Scientist: How does an antibody grip a surface where acidic side chains lie among hydrophobic ones, when burying a charge without a partner is costly? That is the problem on the strands of this HIRAN domain-containing protein from Anthozoa.

The target sequence is MFEMYIEATVRGYHAYLDDASVRIGEILACEMELDNSHDKYAVAIKNQDGNLVGHVPKELSRLFHKFLDDFGELEAECIGNRLNAGKGKGVEIPVDYRLVGNDVYLGKLKRKLSKKDFADDINMSKIQRIIES

The starting antibody Fv is VH: DVQLQESGPSLVKPSQTLSLTCSVTGDSLTFYSISWIRKFPGNRLEYMGYVSHFGLTYYNPSLKSRISITRDTSKNQYYLDLNSVTTEDTATYYCANFGGVYWGQGTLVTVSA VL: DIVLTQSPATLSVTPGNSVSLSCRASQSVGRNLHWYQQKSHESPRLLIKYAETSLSGIPSRFRGRGRGTRFRLSINSVETEDFGMYFCQQRYDSNRTFGGGTKLEIK

Backbone model:
């Protein structure tokens, strides 16, 4: 069993983010949002109370959706306060996405992300073996 | 406000198992991924490993044969066991969340006959 | 293991002056490089994540820069509360190694 981390953001509108519902260090659930009529590859981000706090960025969402659909595990850890970078993306939550799966799949996903124009906007870790405790 | 605190013995004899507990407290039940880090005399920091909130672990290869990091989600507690200690394991032991934002106060463990 | 080499080992400075601390990685870590401060009898405090991003509440006089194998932490107009140890940590590899530290002390 292998893991990797991807530093990125959770994107959302103020209507999803009732502000005080996400804390630094909080582990957020990442779920395929199958009923989203605006994006069939949407991945919803939910806090530990089950409330929607945003979505995986569109640049990552297709690959993450496919990863989940192929029985990958995905979660996010909040690593900072909400911010607006002024890039037209609205308010974002800085997170580390944690992906758990087989090394071949993670390797392919990492290579695909490394070839994208936005590769410099994210940070990816090494793919590392982990142990079920 | 989230707080982490290490607890356990301050003195351990060589060849024994060092066992520490990290307790996480706050105003709500929040699950964490927790790391253990130690600081040796002389100000050298060593990352020991972590456990995710699902119980998946990574261990520093130099400790892999001796270390176990576990958790009890019902108590929001995280545990470090280090087997077969020597005097070289004398250090201040910290727990921290995986992102490294919250740290316990640290607990000094001395390994001495 | 990814080895992080910090220099200088000790940096003596008069309050009000500015300093720059260096961290060099034995291989590229991208931007997966973080900076901690640790004062005497305190736990480490995360200052900078991902090379250049300050945590909330960190004074603006702390600035991180770097990518790949070479990183710097700048402290503009050092204050008396800034004296202590500074460590870099890489998080590219799950064995999240630390540098040996730089001691910032009063001149």
């Amino acid at each position: 069993m292998f893991e990797m981390y991807i530093e990125a953001t959770v994107r959302g509108y103020h209507a999803y983010l009732d502000d005080a519902s996400v804390r630094i260090g909080e582990i957020l659930a990442c779920e395929m949002e199958l009923d989203n009529s605006h994006d069939k590859y949407a991945v919803a981000i939910k806090n530990q109370d089950g409330n929607l706090v945003g979505h995986v960025p569109k640049e990552l969402s297709r690959l993450f959706h496919k990863f989940l659909d192929d029985f990958g595990e995905l979660e996010a850890e909040c690593i900072g306060n909400r911010l607006n970078a002024g890039k037209g993306k609205g308010v974002e939550i800085p997170v580390d996405y944690r992906l758990v799966g087989n090394d071949v799949y993670l390797g392919k996903l990492k290579r695909k992300l490394s070839k994208k124009d936005f590769a410099d906007d994210i940070n990816m870790s090494k793919i590392q073996r982990i142990i079920e405790s | 406000d989230v707080q982490l605190q290490e607890s356990g013995p301050s003195l351990v004899k060589p060849s024994q198992t060092l066992s520490l507990t990290c307790s996480v407290t706050g105003d709500s039940l929040t699950f964490y991924s927790i790391s253990w880090i130690r600081k040796f005399p002389g100000n050298r920091l060593e990352y020991m490993g972590y456990v995710s909130h699902f119980g998946l672990t990574y261990y520093n290869p130099s400790l892999k044969s001796r270390i176990s990091i576990t958790r009890d989600t019902s108590k929001n507690q995280y545990y470090l066991d280090l087997n077969s200690v020597t005097t070289e394991d004398t250090a201040t032991y910290y727990c921290a969340n995986f992102g490294g934002v919250y740290w316990g106060q640290g607990t000094l463990v001395t390994v001495s006959a | 293991d990814i080895v992080l080499t910090q220099s200088p080992a000790t940096l003596s400075v008069t309050p009000g002056n500015s300093v720059s601390l260096s961290c060099r990685a034995s291989q590229s870590v991208g931007r997966n490089l973080h900076w901690y401060q640790q004062k005497s009898h305190e736990s480490p405090r995360l200052l900078i994540k991902y090379a250049e991003t300050s945590l909330s509440g960190i004074p603006s006089r702390f600035r991180g820069r770097g990518r790949g194998t070479r990183f710097r932490l700048s402290i503009n107009s050092v204050e008396t509360e800034d004296f202590g140890m500074y460590f870099c940590q890489q998080r590219y590899d799950s064995n999240r190694t630390f540098g040996g530290g730089t001691k910032l002390e009063i001149k």

Colleague: None of these binders has been made or assayed, so every structure and outcome is a prediction. Numbering is sequential along each chain. Antibody residues carry HC or LC, for heavy or light chain, and unprefixed residues are the target's.

Scientist: The starting design is our template. What does HC Phe98→Trp do in CDR-H3?

Colleague: The modelled interface improves. The phenylalanine rests against Tyr5, while tryptophan keeps that contact and extends to Glu77 and Asp96. Its broader ring system probably covers more of the strand surface. This becomes the template.

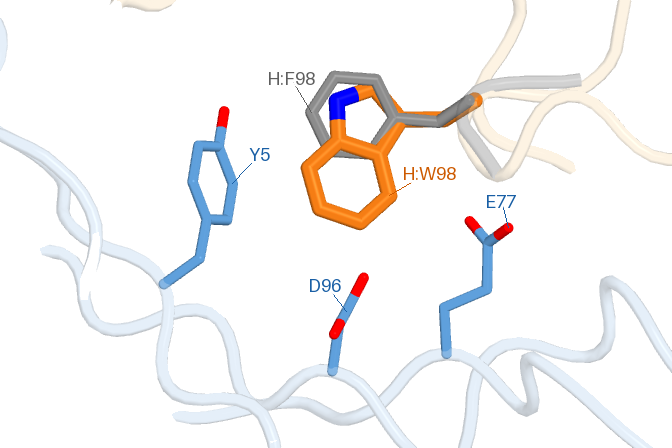
HC Phe98→Trp beside Tyr5, Glu77 and Asp96, with the old side chain gray, the new one orange and target residues blue. Only one of the repeated predictions is pictured each time, with dashes for its possible hydrogen bonds; some don't hold up in repeat predictions, and the text doesn't count them.

Scientist: And LC Tyr92→Asn, in CDR-L3?

Colleague: It is computed to be strongly unfavorable. The tyrosine lies against Ser125 and Lys126, and its backbone hydrogen-bonds to that of Lys126. The variant has no reliable placement, but losing the ring may unsettle this pairing. The tyrosine stays.

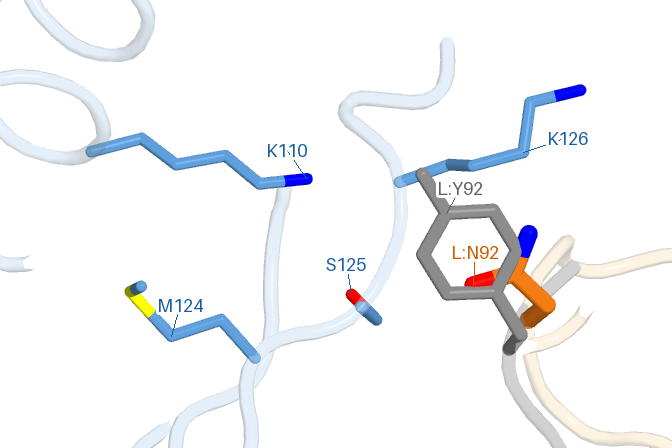
LC Tyr92→Asn with Lys110, Met124, Ser125 and Lys126.

Scientist: Next door, what about LC Asp93→Tyr?

Colleague: That is predicted to be harmless, with no clear gain. A salt bridge to Lys126 gives way to packing against Lys126 and Gln128. Elsewhere, LC Tyr92 gains a hydrogen bond to Lys110 and LC Asn32 loses one to the Met124 backbone, among other shifts. The exchanges seem to balance, and the template keeps its aspartate.

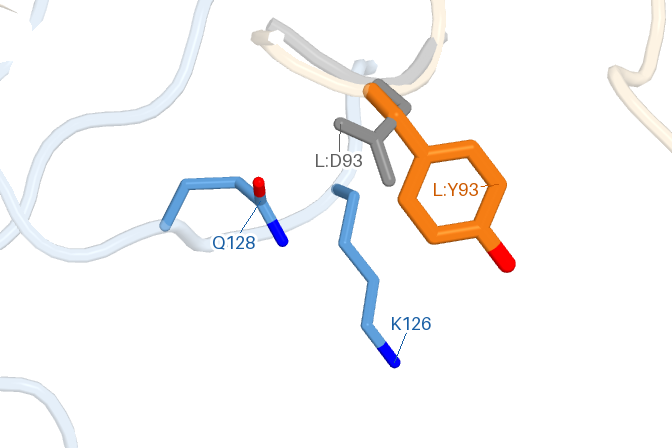
LC Asp93→Tyr with Lys126 and Gln128.

Scientist: Back in CDR-H3, how does HC Trp98→Tyr fare?

Colleague: The modelled interface deteriorates sharply. The tryptophan's fit over Tyr5, Glu77 and Asp96 is replaced by an uncertain pose. Since phenylalanine is accommodated here, smaller size alone is an unlikely cause; the hydroxyl may be poorly placed. We keep tryptophan.

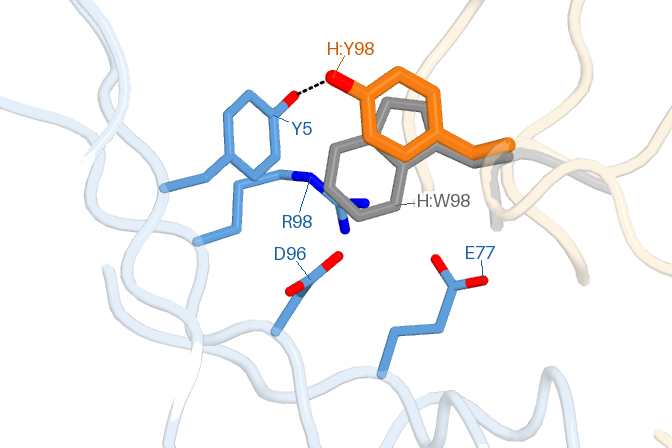
HC Trp98→Tyr with Tyr5, Glu77, Asp96 and Arg98.

Scientist: What happens with LC Arg31→Asn in CDR-L1?

Colleague: The variant is predicted to bind much more weakly and is dropped. Arginine touches Asn123 and reaches the Asp120 backbone with a hydrogen bond. Asparagine still touches Asn123 and even bonds to it, but misses Asp120, while LC Asn32 loses its bond to Met124. Reach, and perhaps positive charge near this acidic stretch, appear to matter.

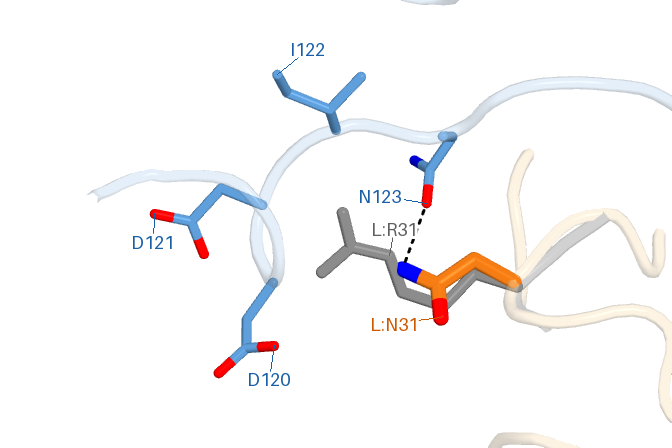
LC Arg31→Asn with Asp120, Asp121, Ile122 and Asn123.

Scientist: Suppose HC Tyr58→Thr in CDR-H2 comes with HC Val101→Leu in CDR-H3.

Colleague: Together they are predicted to be very harmful, so neither is kept. In the template, the tyrosine leans on Gln128 and the valine on Ile24. One substitution removes a ring and the other adds bulk, but with no dependable pose, the blame cannot be assigned.

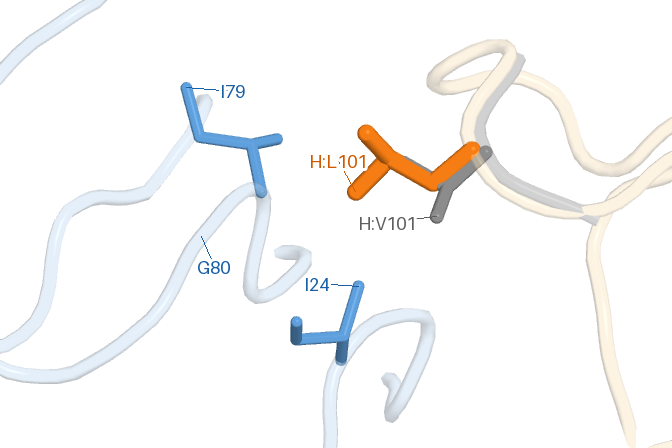
HC Val101→Leu with Ile24, Ile79 and Gly80.

Scientist: And HC Phe31→Arg in CDR-H1, paired with HC Trp98→Tyr?

Colleague: This pair is computed to be highly unfavorable and is discarded. The phenylalanine normally nestles against Ile27 and Gln48, with a backbone bond to Gln48, but the variant's position is unclear. HC Trp98→Tyr causes a large loss alone, so we learn little about the arginine.

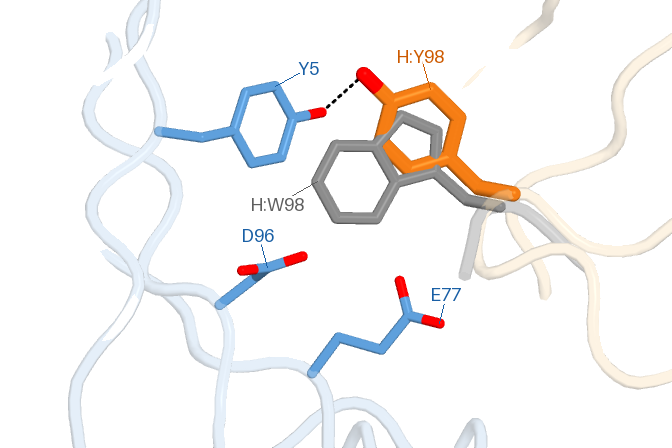
HC Trp98→Tyr, from the paired substitution, with Tyr5, Glu77 and Asp96.

Scientist: What does this round's HC Tyr50→Phe do in CDR-H2?

Colleague: It is predicted to bind far more weakly. The tyrosine hydroxyl hydrogen-bonds to Glu3, which phenylalanine only grazes. That probably leaves a carboxylate at the interface short of a partner. The template is unchanged.

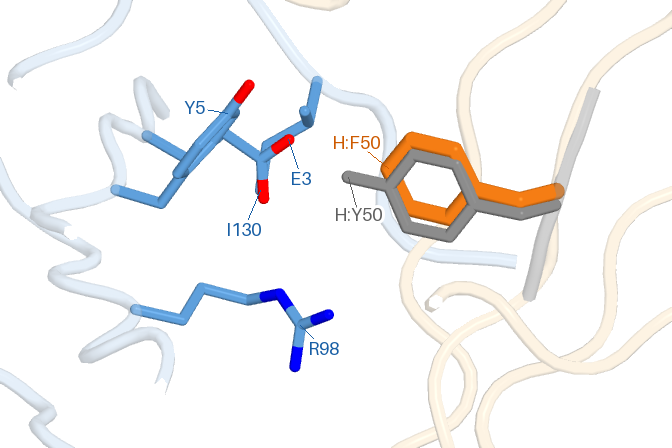
HC Tyr50→Phe with Glu3, Tyr5, Arg98 and Ile130.

Scientist: And the matching substitution in CDR-L2, LC Tyr50→Phe?

Colleague: Here too the modelled interface deteriorates greatly. The ring still meets Glu7, Ile79 and Asn123, but the hydrogen bond and packing with Asp96 vanish. New contact between HC His53 and Glu75 does not compensate. The hydroxyl looks important, and we retain it.

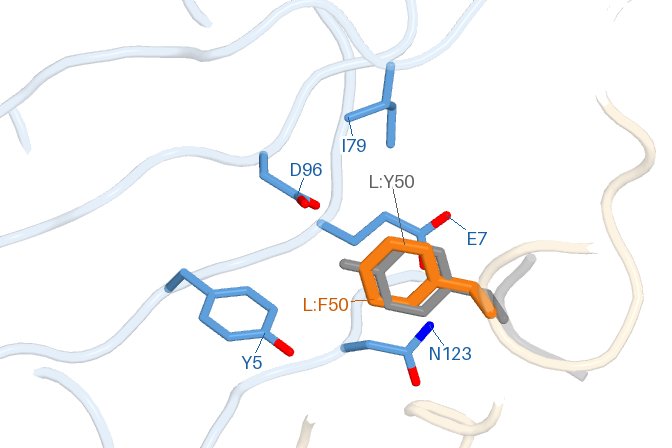
LC Tyr50→Phe with Tyr5, Glu7, Ile79, Asp96 and Asn123.

Scientist: How about LC Tyr50→Asn together with LC Ser94→Asp in CDR-L3?

Colleague: The combination is predicted to be severely harmful and is set aside. No convincing pose emerges. Asparagine may be too short to reach Asp96, and aspartate brings charge to where serine touches Gln128, but their effects cannot be separated.

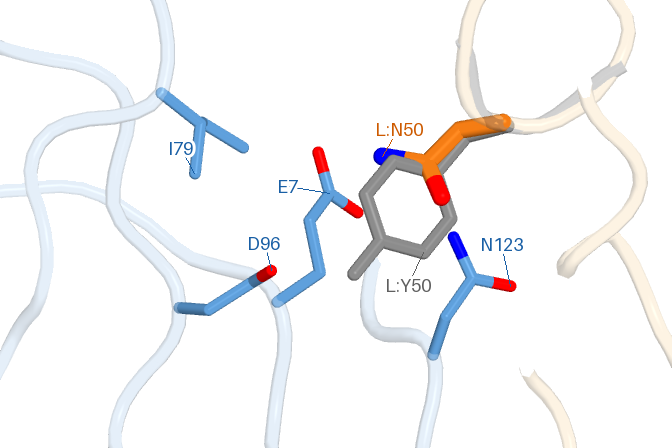
LC Tyr50→Asn, overlaid on the template's pose, with Glu7, Ile79, Asp96 and Asn123.

Scientist: Within CDR-H2, what comes of HC Phe54→Val plus HC Tyr58→Phe?

Colleague: The pair is computed to be favorable and joins the template. HC Phe54 only brushes Glu73 and Glu75, and valine makes no lasting target contact. HC Phe58 leans on Gln128 as tyrosine did, while LC Lys49 gains packing against Ile79. These contacts do not clearly explain the gain, and neither substitution can take sole credit.

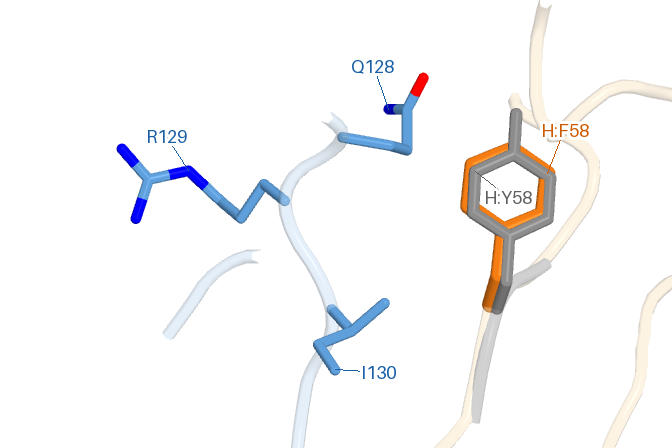
HC Tyr58→Phe with Gln128, Arg129 and Ile130.

Scientist: On that template, what about HC Trp98→Lys?

Colleague: Predicted binding is much weaker, with no settled pose. Lysine might seem to suit Glu77 and Asp96, but a flexible, charged chain probably cannot replace a flat ring against Tyr5. Tryptophan remains.

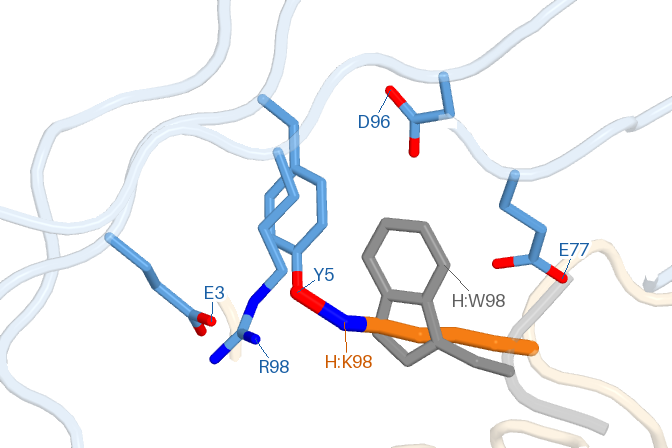
HC Trp98→Lys with Glu3, Tyr5, Glu77, Asp96 and Arg98.

Scientist: And LC Asn32→Phe in CDR-L1, with LC Ser94→Gly?

Colleague: The modelled interface deteriorates badly, and both are dropped. Asparagine's hydrogen bonds to Asn123 and the Met124 backbone become mere packing along Asn123, Met124 and Ser125. Glycine scarcely reaches Gln128, and heavy-chain contacts also shift. The lost bonds are a plausible cause, though either substitution could contribute.

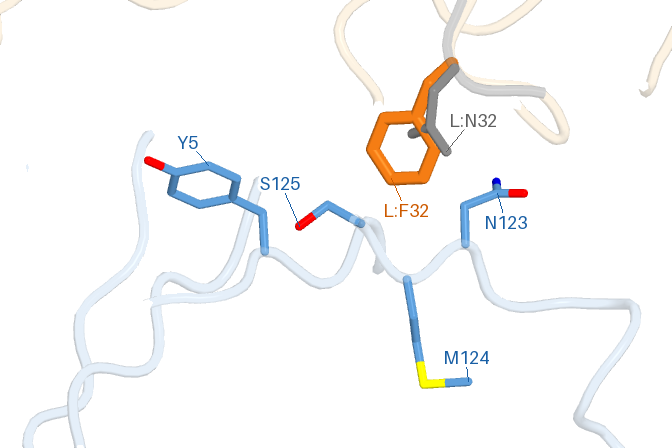
LC Asn32→Phe with Tyr5, Asn123, Met124 and Ser125.

Scientist: What does LC Tyr50→Ala do?

Colleague: It is computed to be very unfavorable. Alanine loses Ile79 and Asp96 and hardly meets Glu7 or Asn123. LC Lys49 gains a salt bridge to Glu7 but gives up its bond to the Ile79 backbone. Such rearrangement apparently cannot replace the tyrosine, which stays.

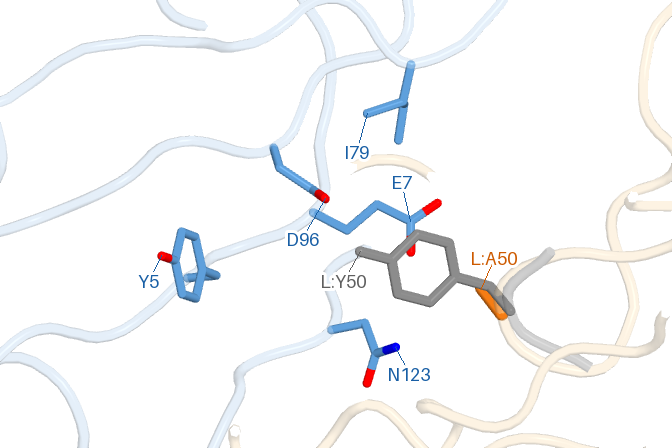
LC Tyr50→Ala with Tyr5, Glu7, Ile79, Asp96 and Asn123.

Scientist: And HC Leu56→Trp, in CDR-H2?

Colleague: This variant is predicted to bind more tightly and becomes the template. Leucine sits against Met1, Val100, Ile130 and Glu132. Tryptophan keeps those contacts, adds Ile131 and Glu73, and hydrogen-bonds to Glu73. Indole seems well suited, offering a hydrophobic face to the patch and an NH to the acid at its edge.

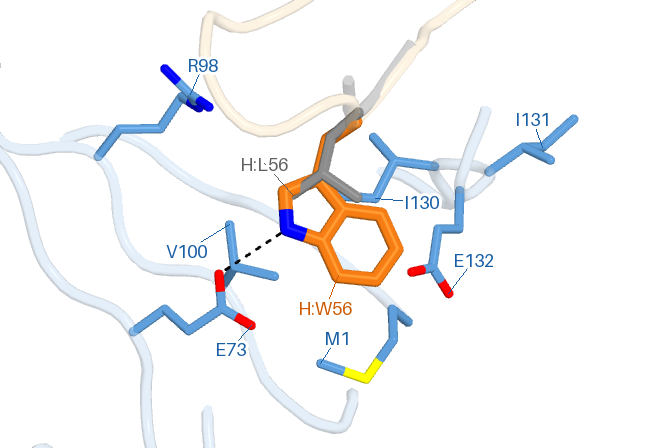
HC Leu56→Trp with Met1, Glu73, Arg98, Val100, Ile130, Ile131 and Glu132.

Scientist: What about HC Asn97→Tyr in CDR-H3, alongside LC Tyr92→Trp?

Colleague: They are predicted to be very harmful together and are not adopted. The template's asparagine bonds to Glu77, and its tyrosine lies along Ser125 and Lys126. Either larger replacement might crowd its site, but the pose is too uncertain to tell.

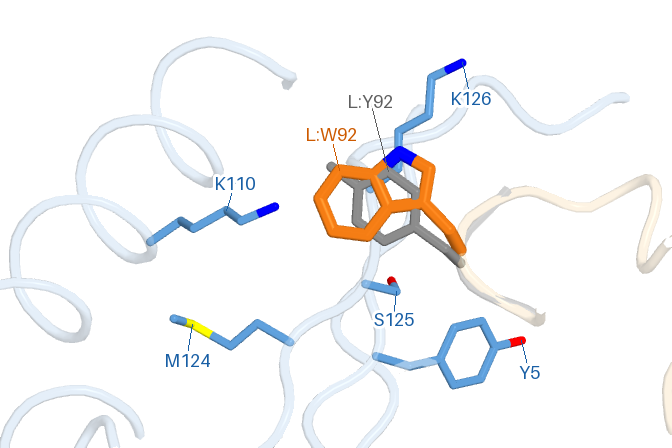
LC Tyr92→Trp with Tyr5, Lys110, Met124, Ser125 and Lys126.

Scientist: Which design is best overall?

Colleague: The one carrying HC Phe54→Val, HC Leu56→Trp, HC Tyr58→Phe and HC Phe98→Trp, with the light chain unchanged. It is predicted to bind far more tightly than the start, with a confidently modelled interface.

Its sequence is VH: DVQLQESGPSLVKPSQTLSLTCSVTGDSLTFYSISWIRKFPGNRLEYMGYVSHVGWTFYNPSLKSRISITRDTSKNQYYLDLNSVTTEDTATYYCANWGGVYWGQGTLVTVSA VL: DIVLTQSPATLSVTPGNSVSLSCRASQSVGRNLHWYQQKSHESPRLLIKYAETSLSGIPSRFRGRGRGTRFRLSINSVETEDFGMYFCQQRYDSNRTFGGGTKLEIK

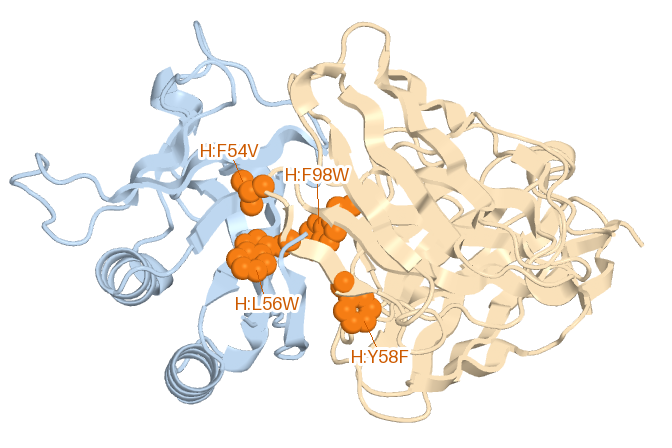
The whole final complex, with the target pale blue, the binder pale orange and side chains that differ from the start as orange spheres.

Scientist: So what does this target want from a binder?

Colleague: The predictions favor broad rings on its mixed surfaces: HC Trp98 over Tyr5, Glu77 and Asp96, and HC Trp56 on the patch around Val100 and Ile130. They favor hydroxyl donors for its acids, with HC Tyr50 serving Glu3 and LC Tyr50 serving Asp96. Along the stretch from Asp120 to Lys126, they favor the reach of LC Arg31 and the ring of LC Tyr92, while LC Asp93 can give way to tyrosine. Paired substitutions suggest, less firmly, keeping LC Asn32 and HC Asn97. The predictions argue against removing those hydroxyls, shortening LC Arg31 or LC Tyr92, and placing tyrosine or lysine at HC position 98.